Nanobody variants against an Actinomycetota glucokinase

Glucokinase target sequence: MPEADRPSDDRLVVLVNGLPGAGKSTLSRPLAHLLGLPLFSKDLIKETWADILGATPPDGRSQREWNALFGAAASQTMWNLLGTSPCGGIVDSPLPAGMRHHVEAGLANAEVARPLEIWCDVPPELARRRREERWPSQHPIHGRLPRTPTRRHVQEPDPAGAQSGPLGLGPVLRVDTSGPVDVQAVASWCRGQ

Starting nanobody sequence: EVQLVESGGGLVQPGGSLTLSCAASGFTIIPLYMAWYRQAPGKKRELVAGITLLGGATYMDSVKGRFTISRDNAKNSVYLQMNSLRAEDTAVYYCAADDLDDDSIIRYWGQGTLVTVSS

Predicted starting complex, target first:
Amino acid sequence: MPEADRPSDDRLVVLVNGLPGAGKSTLSRPLAHLLGLPLFSKDLIKETWADILGATPPDGRSQREWNALFGAAASQTMWNLLGTSPCGGIVDSPLPAGMRHHVEAGLANAEVARPLEIWCDVPPELARRRREERWPSQHPIHGRLPRTPTRRHVQEPDPAGAQSGPLGLGPVLRVDTSGPVDVQAVASWCRGQ
Amino acid sequence: EVQLVESGGGLVQPGGSLTLSCAASGFTIIPLYMAWYRQAPGKKRELVAGITLLGGATYMDSVKGRFTISRDNAKNSVYLQMNSLRAEDTAVYYCAADDLDDDSIIRYWGQGTLVTVSS
Repeated sequence: MPEADRPSDDRLVVLVNGLPGAGKSTLSRPLAHLLGLPLFSKDLIKETWADILGATPPDGRSQREWNALFGAAASQTMWNLLGTSPCGGIVDSPLPAGMRHHVEAGLANAEVARPLEIWCDVPPELARRRREERWPSQHPIHGRLPRTPTRRHVQEPDPAGAQSGPLGLGPVLRVDTSGPVDVQAVASWCRGQ
Repeated sequence: EVQLVESGGGLVQPGGSLTLSCAASGFTIIPLYMAWYRQAPGKKRELVAGITLLGGATYMDSVKGRFTISRDNAKNSVYLQMNSLRAEDTAVYYCAADDLDDDSIIRYWGQGTLVTVSS
């Protein structure tokens, strides 16, 4: 801990954010390696649980409810593990602006006061296309539920999705992830904050 | 089907109190982030309070110390205790549930309950 006189700022915590399909995991993995930080991946935790407990609900409950239980458990595990990390970490999780209060609660739980944020910046059409191309190879626990609004429940379009921007809970770097990324430059930015 | 039904709204004098309730059906709230939003006439809907599955609560600044959010997973319900009410708290209050499963968020909304703070 080179800055022992700044306890709330001792750890380097980086939120890697962007639309679904924006390349968050493609960036976060090599970034974690370059920074020498643990990668806290919500998807990895969720998939690990599903491999053991089953991706399909064992009773008559809906697939959506089953996925939600895993998602909630994985998210809470991620924040708890981050809270125990002496060096910080890279958070690889969906963080749309509608989740701001979720992320604030998670950071508070992890006692993180000054997160950095990387916004993986791509045109929304490209992000959507990349997400759809991933569907055939997704782990079974990730929802394959219809995206079309249904008459069975009310779903408000996420106002944060309409804004398509970073959370802004700390310093933000926008990174163009529509093509190759200079991950070393991103790592240098993180270290300089 | 997932439904959220709010109750407890009404007319109250400044300084008074109300308790709002939100009963969920068709889906357990256990894995969900639950929240109360409000929308005053001519204004955008704003987050008032939220509560995590483990009970961690957050509040907008103007209601801190006056409002308390709570959840009862066994009754599949969430509550908003509103104390020291002010005229600016007048709004339609909505219960919301956030399903945090995939790369996106799915938010379910109640129909709303009107709170009017007026002398």

The site is largely helical, taking in target K46, the stretch from R64 to Q76 and a patch from G98 to H102, with loops around P20, P96 and H153 to E156. The starting nanobody lays CDR1 and CDR2 along the R64 to Q76 stretch, while its acidic CDR3 reaches target K46 and M99. Residues are numbered sequentially along each chain, not by an antibody scheme. All structures and outcomes here are computed predictions, and none comes from an assay.

Design 1 makes P31G and Y33P in the starting nanobody and is predicted to be strongly deleterious. Originally, binder P31 rests on target A68 and L69, and binder Y33 on target H101 and H102. The variant cannot be placed reliably, so neither CDR1 substitution can be singled out. The start remains the current lead.

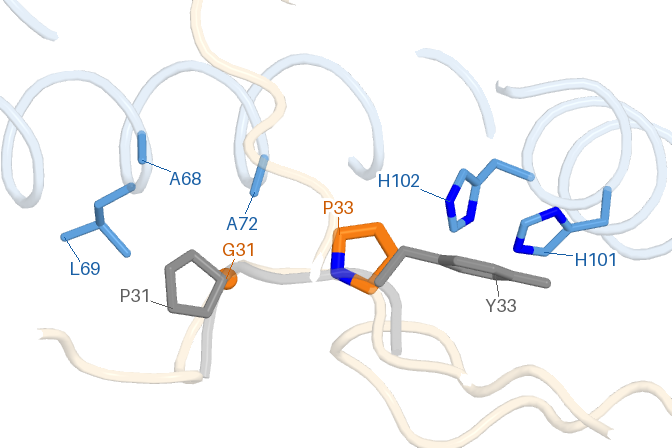
P31G and Y33P near target A68, L69, H101 and H102, with old side chains gray, new ones orange and target residues blue. Here and below, any dashes link polar atoms that lie close in one sampled model; only those that persist from model to model count as bonds in the text.

Design 2 combines L32Y and D101G, which are predicted to stabilize the complex. In CDR1, Y32 meets target A68, where leucine had no steady partner. In CDR3, G101 trades a salt bridge to target K46 and contact with N67 for a backbone hydrogen bond to K46. The nanobody shifts, adding framework contacts with target H153 and Q155. Either substitution could be responsible, and both enter the current lead.

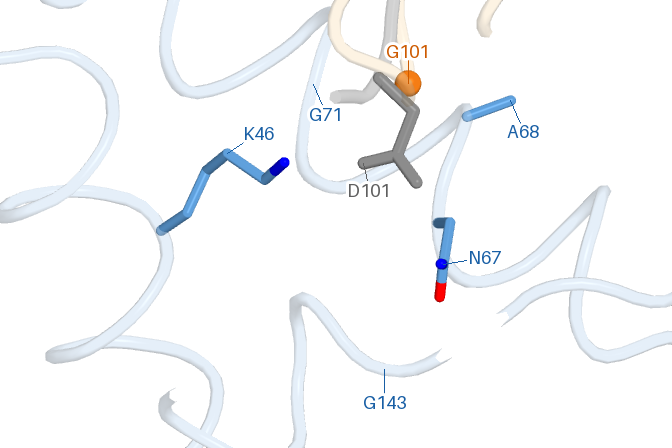
D101G beside target K46, N67, A68 and G71.

Design 3, with L54W and G101R, is predicted to destabilize the complex severely. In the lead, CDR2's L54 lies against target Q76 and binder G101 bonds to target K46. No dependable pose emerges. Tryptophan may be too bulky, or arginine may be repelled by target K46 and R64.

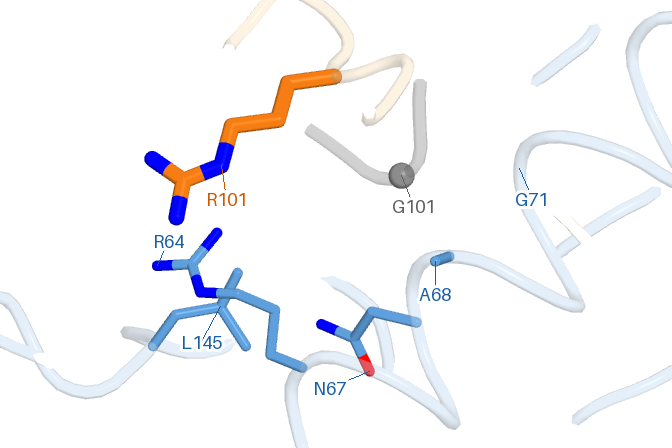
G101R laid onto the earlier pose, near target R64, N67 and L145.

Design 4 pairs P31G with I106L and is predicted to be neutral. Glycine loosens CDR1's contact with target A68 and L69, while L106 in CDR3 settles against target R64 and Q155. Loss and gain may cancel, and neither substitution is kept.

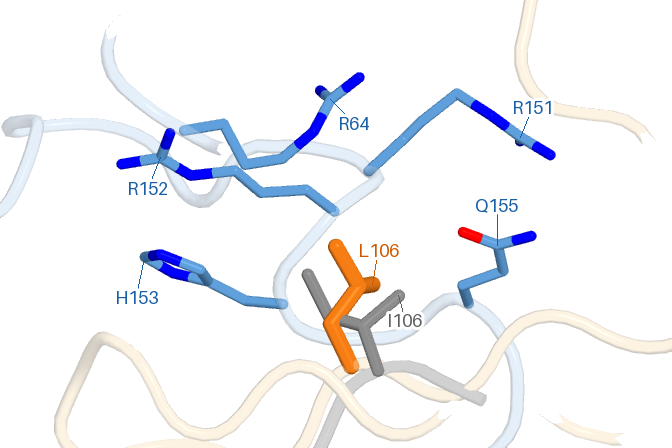
I106L among target R64, R151, H153 and Q155.

Design 5 introduces S104L and R107Y into CDR3, with a strongly deleterious predicted effect. Binder S104 has no steady partner in the lead, whereas binder R107 pairs backbone to backbone with target Q155. The variant's placement is too uncertain for contacts to explain the loss.

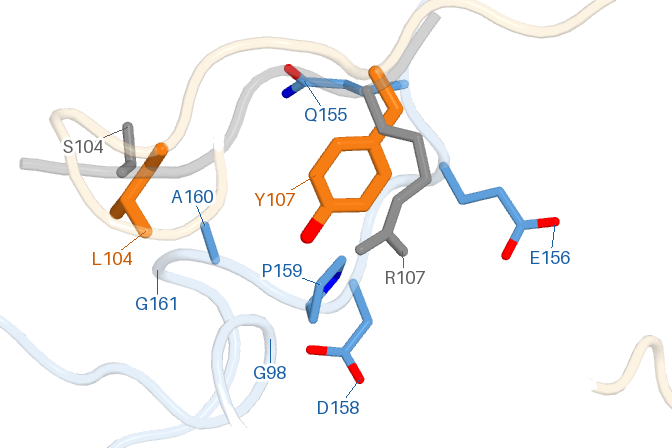
S104L and R107Y laid onto the earlier pose, near target G98, Q155, E156 and D158.

Design 6 carries L53V and I105L and is predicted to be beneficial. The shorter V53 in CDR2 only grazes target A72, and L105 in CDR3 covers target G98 and M99 as isoleucine did. Binder T28 loses its backbone hydrogen bond to target E65. Leucine may fit its patch better, but the contacts show no clear reason for the gain. Both substitutions join the current lead.

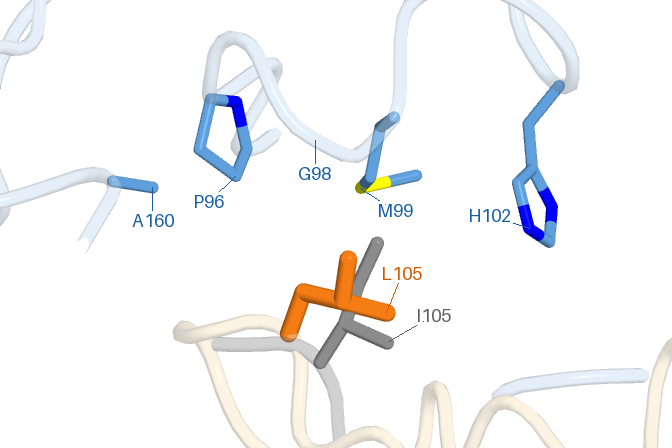
I105L beside target P96, G98, M99 and H102.

Design 7 makes S104G alone, and a large destabilization is predicted. Although the serine has no steady target contact and glycine just brushes target P96 and G98, the pose moves. Binder D98, D99 and L100 lose their polar links to target H102, R64 and K42, respectively, and binder R107 approaches the like-charged target R64. Glycine's flexibility may let CDR3 slip out of shape.

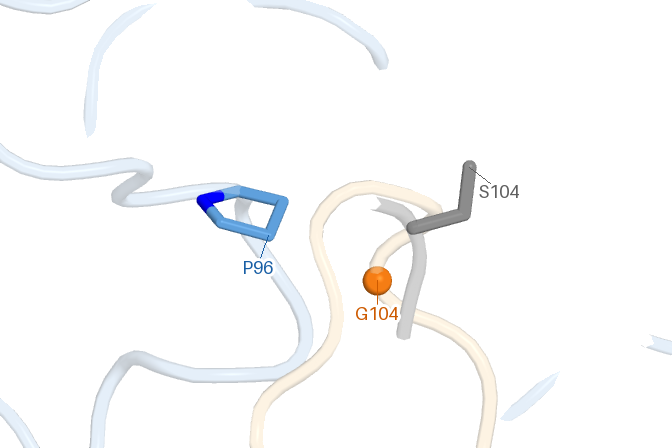
S104G near target P96, with the old binder laid onto the new pose.

Design 8 takes Y33P by itself and is predicted to stabilize the complex. Proline keeps the contact with target H102 but gives up H101, while binder D102 gains a salt bridge to target R131. A stiffer CDR1 may help indirectly. The loss in design 1 therefore seems to depend on P31G or on the earlier background. Y33P becomes part of the current lead.

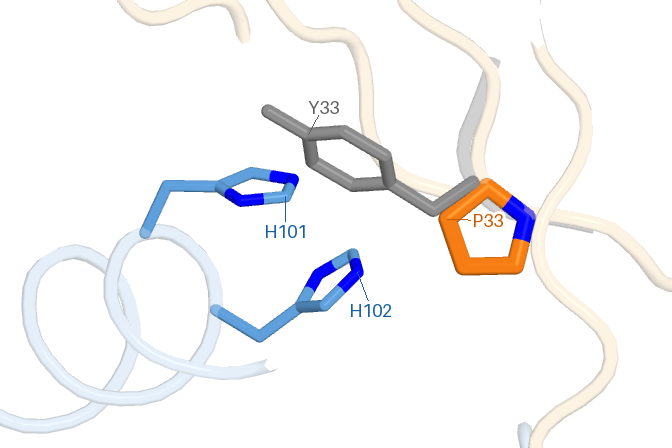
Y33P beside target H101 and H102.

Design 9, carrying L105F and R107W, is predicted to be deleterious. In a shifted pose, binder F105 touches target P96 and M99 instead of G98 and M99. Binder W107 merely skims target V154, giving up arginine's salt bridge to target E156 and hydrogen bond to the G98 backbone. Those polar losses are a plausible cause, though the phenylalanine may contribute.

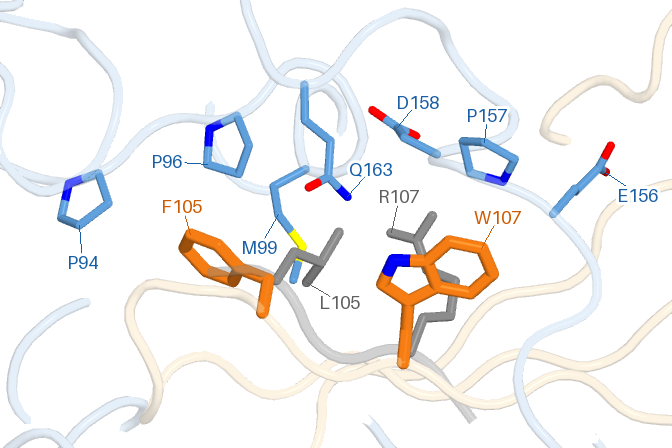
L105F and R107W near target P96, M99 and E156.

Design 10 brings G101H and Y108N into CDR3, with no appreciable change predicted. Histidine leans on target R64 in place of glycine's bond to target K46, and asparagine retains little of tyrosine's contact with target H153. As the pose adjusts, binder L100 finds target P94 and P96, perhaps compensating. The lead is unchanged.

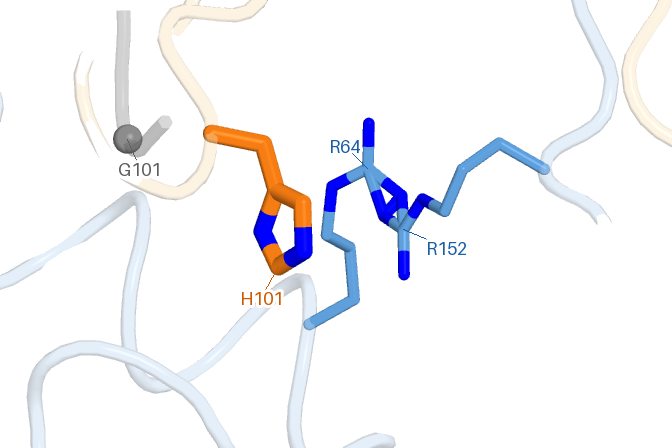
G101H near target R64 and R152, with the old binder laid onto the new pose.

Design 11 applies D98Q and D99V, which are predicted to be highly deleterious. In the lead, these CDR3 aspartates hydrogen bond to target H102 and form a salt bridge with target R64, respectively. The variant has no trustworthy pose. Valine cannot pair with arginine's charge, which may matter, but its effect is not isolated.

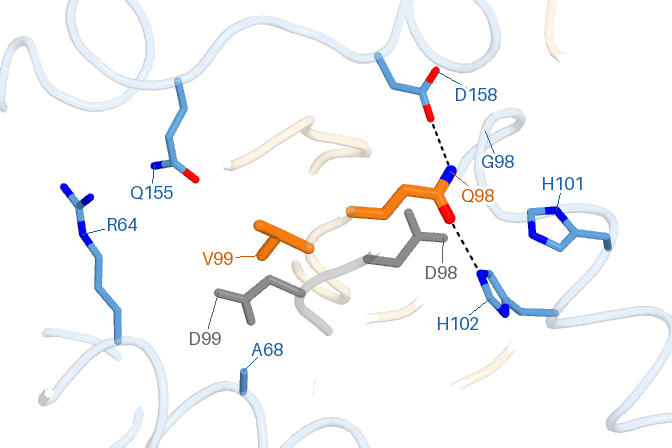
D98Q and D99V near target R64, H101 and H102.

Design 12 has the single substitution Y108S, predicted to be neutral. Serine exchanges the ring's packing against target H153 for a hydrogen bond to target R151, and the pose shifts. With design 10, this suggests that the aromatic ring is dispensable, though the lead retains it.

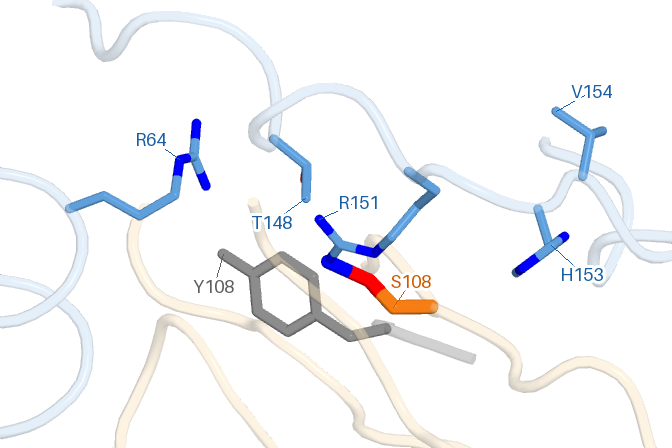
Y108S among target R64, R151 and H153.

Design 13 joins D98Y to G101V and is predicted neither to stabilize nor to destabilize the complex. Binder Y98 spreads over target M99, H101 and H102, hydrogen bonding to H101 instead of H102. Binder V101 leaves target K46 for R64, R144 and L145. The added packing may offset hydrogen bonds lost as the nanobody moves, and neither substitution is adopted.

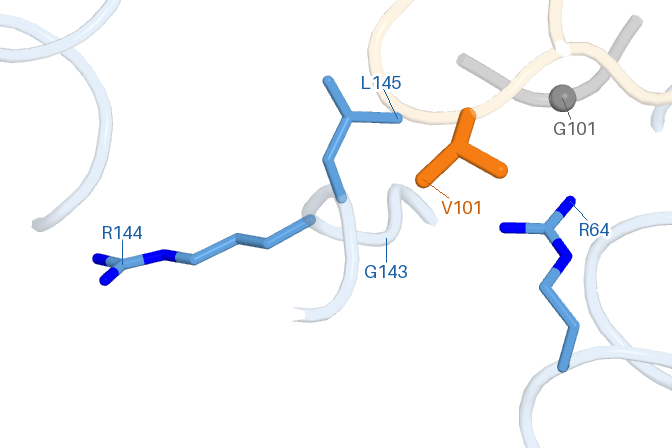
G101V near target R64, R144 and L145, with the old binder laid onto the new pose.

Design 14 places T28R in CDR1, and the prediction is neutral. Like threonine, arginine hardly reaches target E65, so the opposite charges yield no salt bridge. Threonine stays.

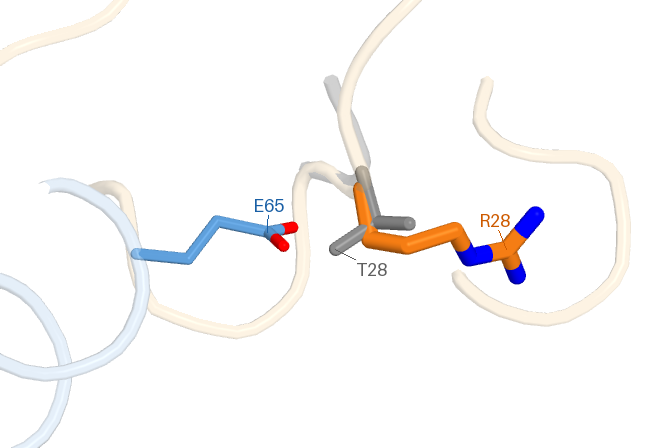
T28R beside target E65.

Design 15, with D98S and I106V, is predicted to leave stability much as it is. Binder S98 contacts target M99 rather than H102, and binder position 106 stays peripheral. The pose moves, and binder D102 switches its salt bridge from target R131 to K46, possibly an even exchange. The lead stands.

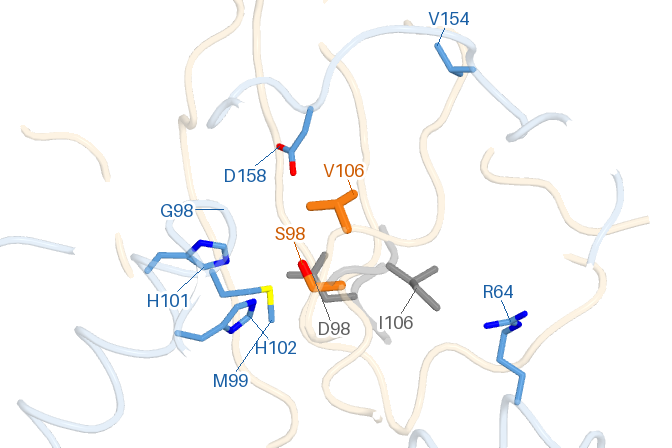
D98S and I106V near target R64, G98, M99 and H102.

Design 16 makes S104D, which is predicted to be neutral. Aspartate forms a salt bridge with target R131, which serine scarcely touches, but is not carried forward. Binder D102 and D103 already engage that arginine, so another carboxylate may add little.

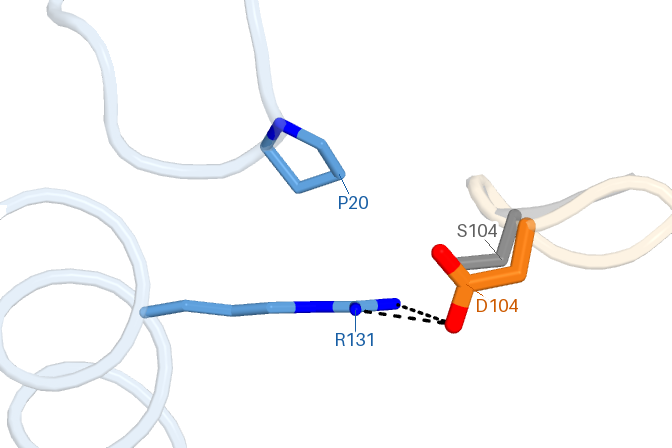
S104D beside target P20 and R131.

Design 17 introduces Y32R and L100R and is predicted to destabilize the complex greatly. Binder R32 swaps contact with target A68 for a salt bridge to E65. Binder R100 still touches target M99 but puts a positive charge beside target K42, to which leucine's backbone was bonded. Binder D102 also loses target R131. Repulsion is a likely contributor, although the two substitutions cannot be separated.

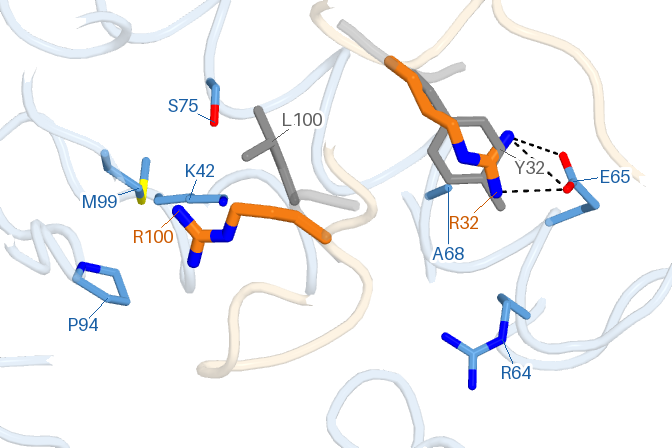
Y32R and L100R near target K42, E65, A68 and M99.

Design 18 combines G101L and L105S, with a deleterious predicted effect. Binder L101 lies against target R64 and N67 without the bond to K46, and the smaller binder S105 keeps target M99 but not G98. The shifted pose also loses links to target K42 and R131, so CDR3 may be less well seated.

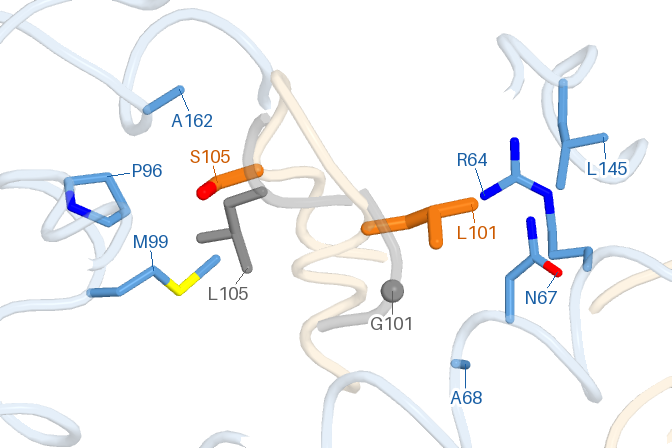
G101L and L105S near target R64, N67, P96 and M99.

The best overall is design 8, which carries L32Y, Y33P, L53V, D101G and I105L. It is predicted to be far more favorable than the start, and its interface is modelled with confidence.

Its sequence: EVQLVESGGGLVQPGGSLTLSCAASGFTIIPYPMAWYRQAPGKKRELVAGITVLGGATYMDSVKGRFTISRDNAKNSVYLQMNSLRAEDTAVYYCAADDLGDDSLIRYWGQGTLVTVSS

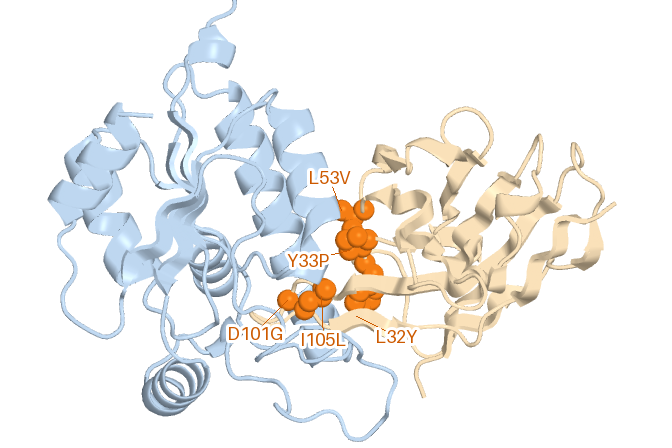
The whole final complex, with the target pale blue, the binder pale orange and side chains that differ from the start as orange spheres.

The predictions favor a binder whose CDR3 offers acidic side chains to this target's basic residues: binder D99 to target R64, and binder D102 and D103 to target R131. Binder R107 supplies the opposite charge for target E156. Leucines at binder 100 and 105 cover target M99, while the backbones of binder 100 and 101 bond to target K42 and K46. Around this core, the favored design uses largely nonpolar packing, with binder P31 and Y32 on target A68, binder P33 on target H102, and binder V53 and L54 on target A72 and Q76.

Binder positions 28, 98, 106 and 108 appear tolerant, and histidine or valine can replace glycine at 101 in the pairs tried. The predictions argue against glycine at binder 104, where serine or aspartate serves. With less certainty, since the evidence comes from paired substitutions, they also disfavor arginine at binder 100 or 101, an aromatic residue at 107, tryptophan at 54 and loss of the acid at 99.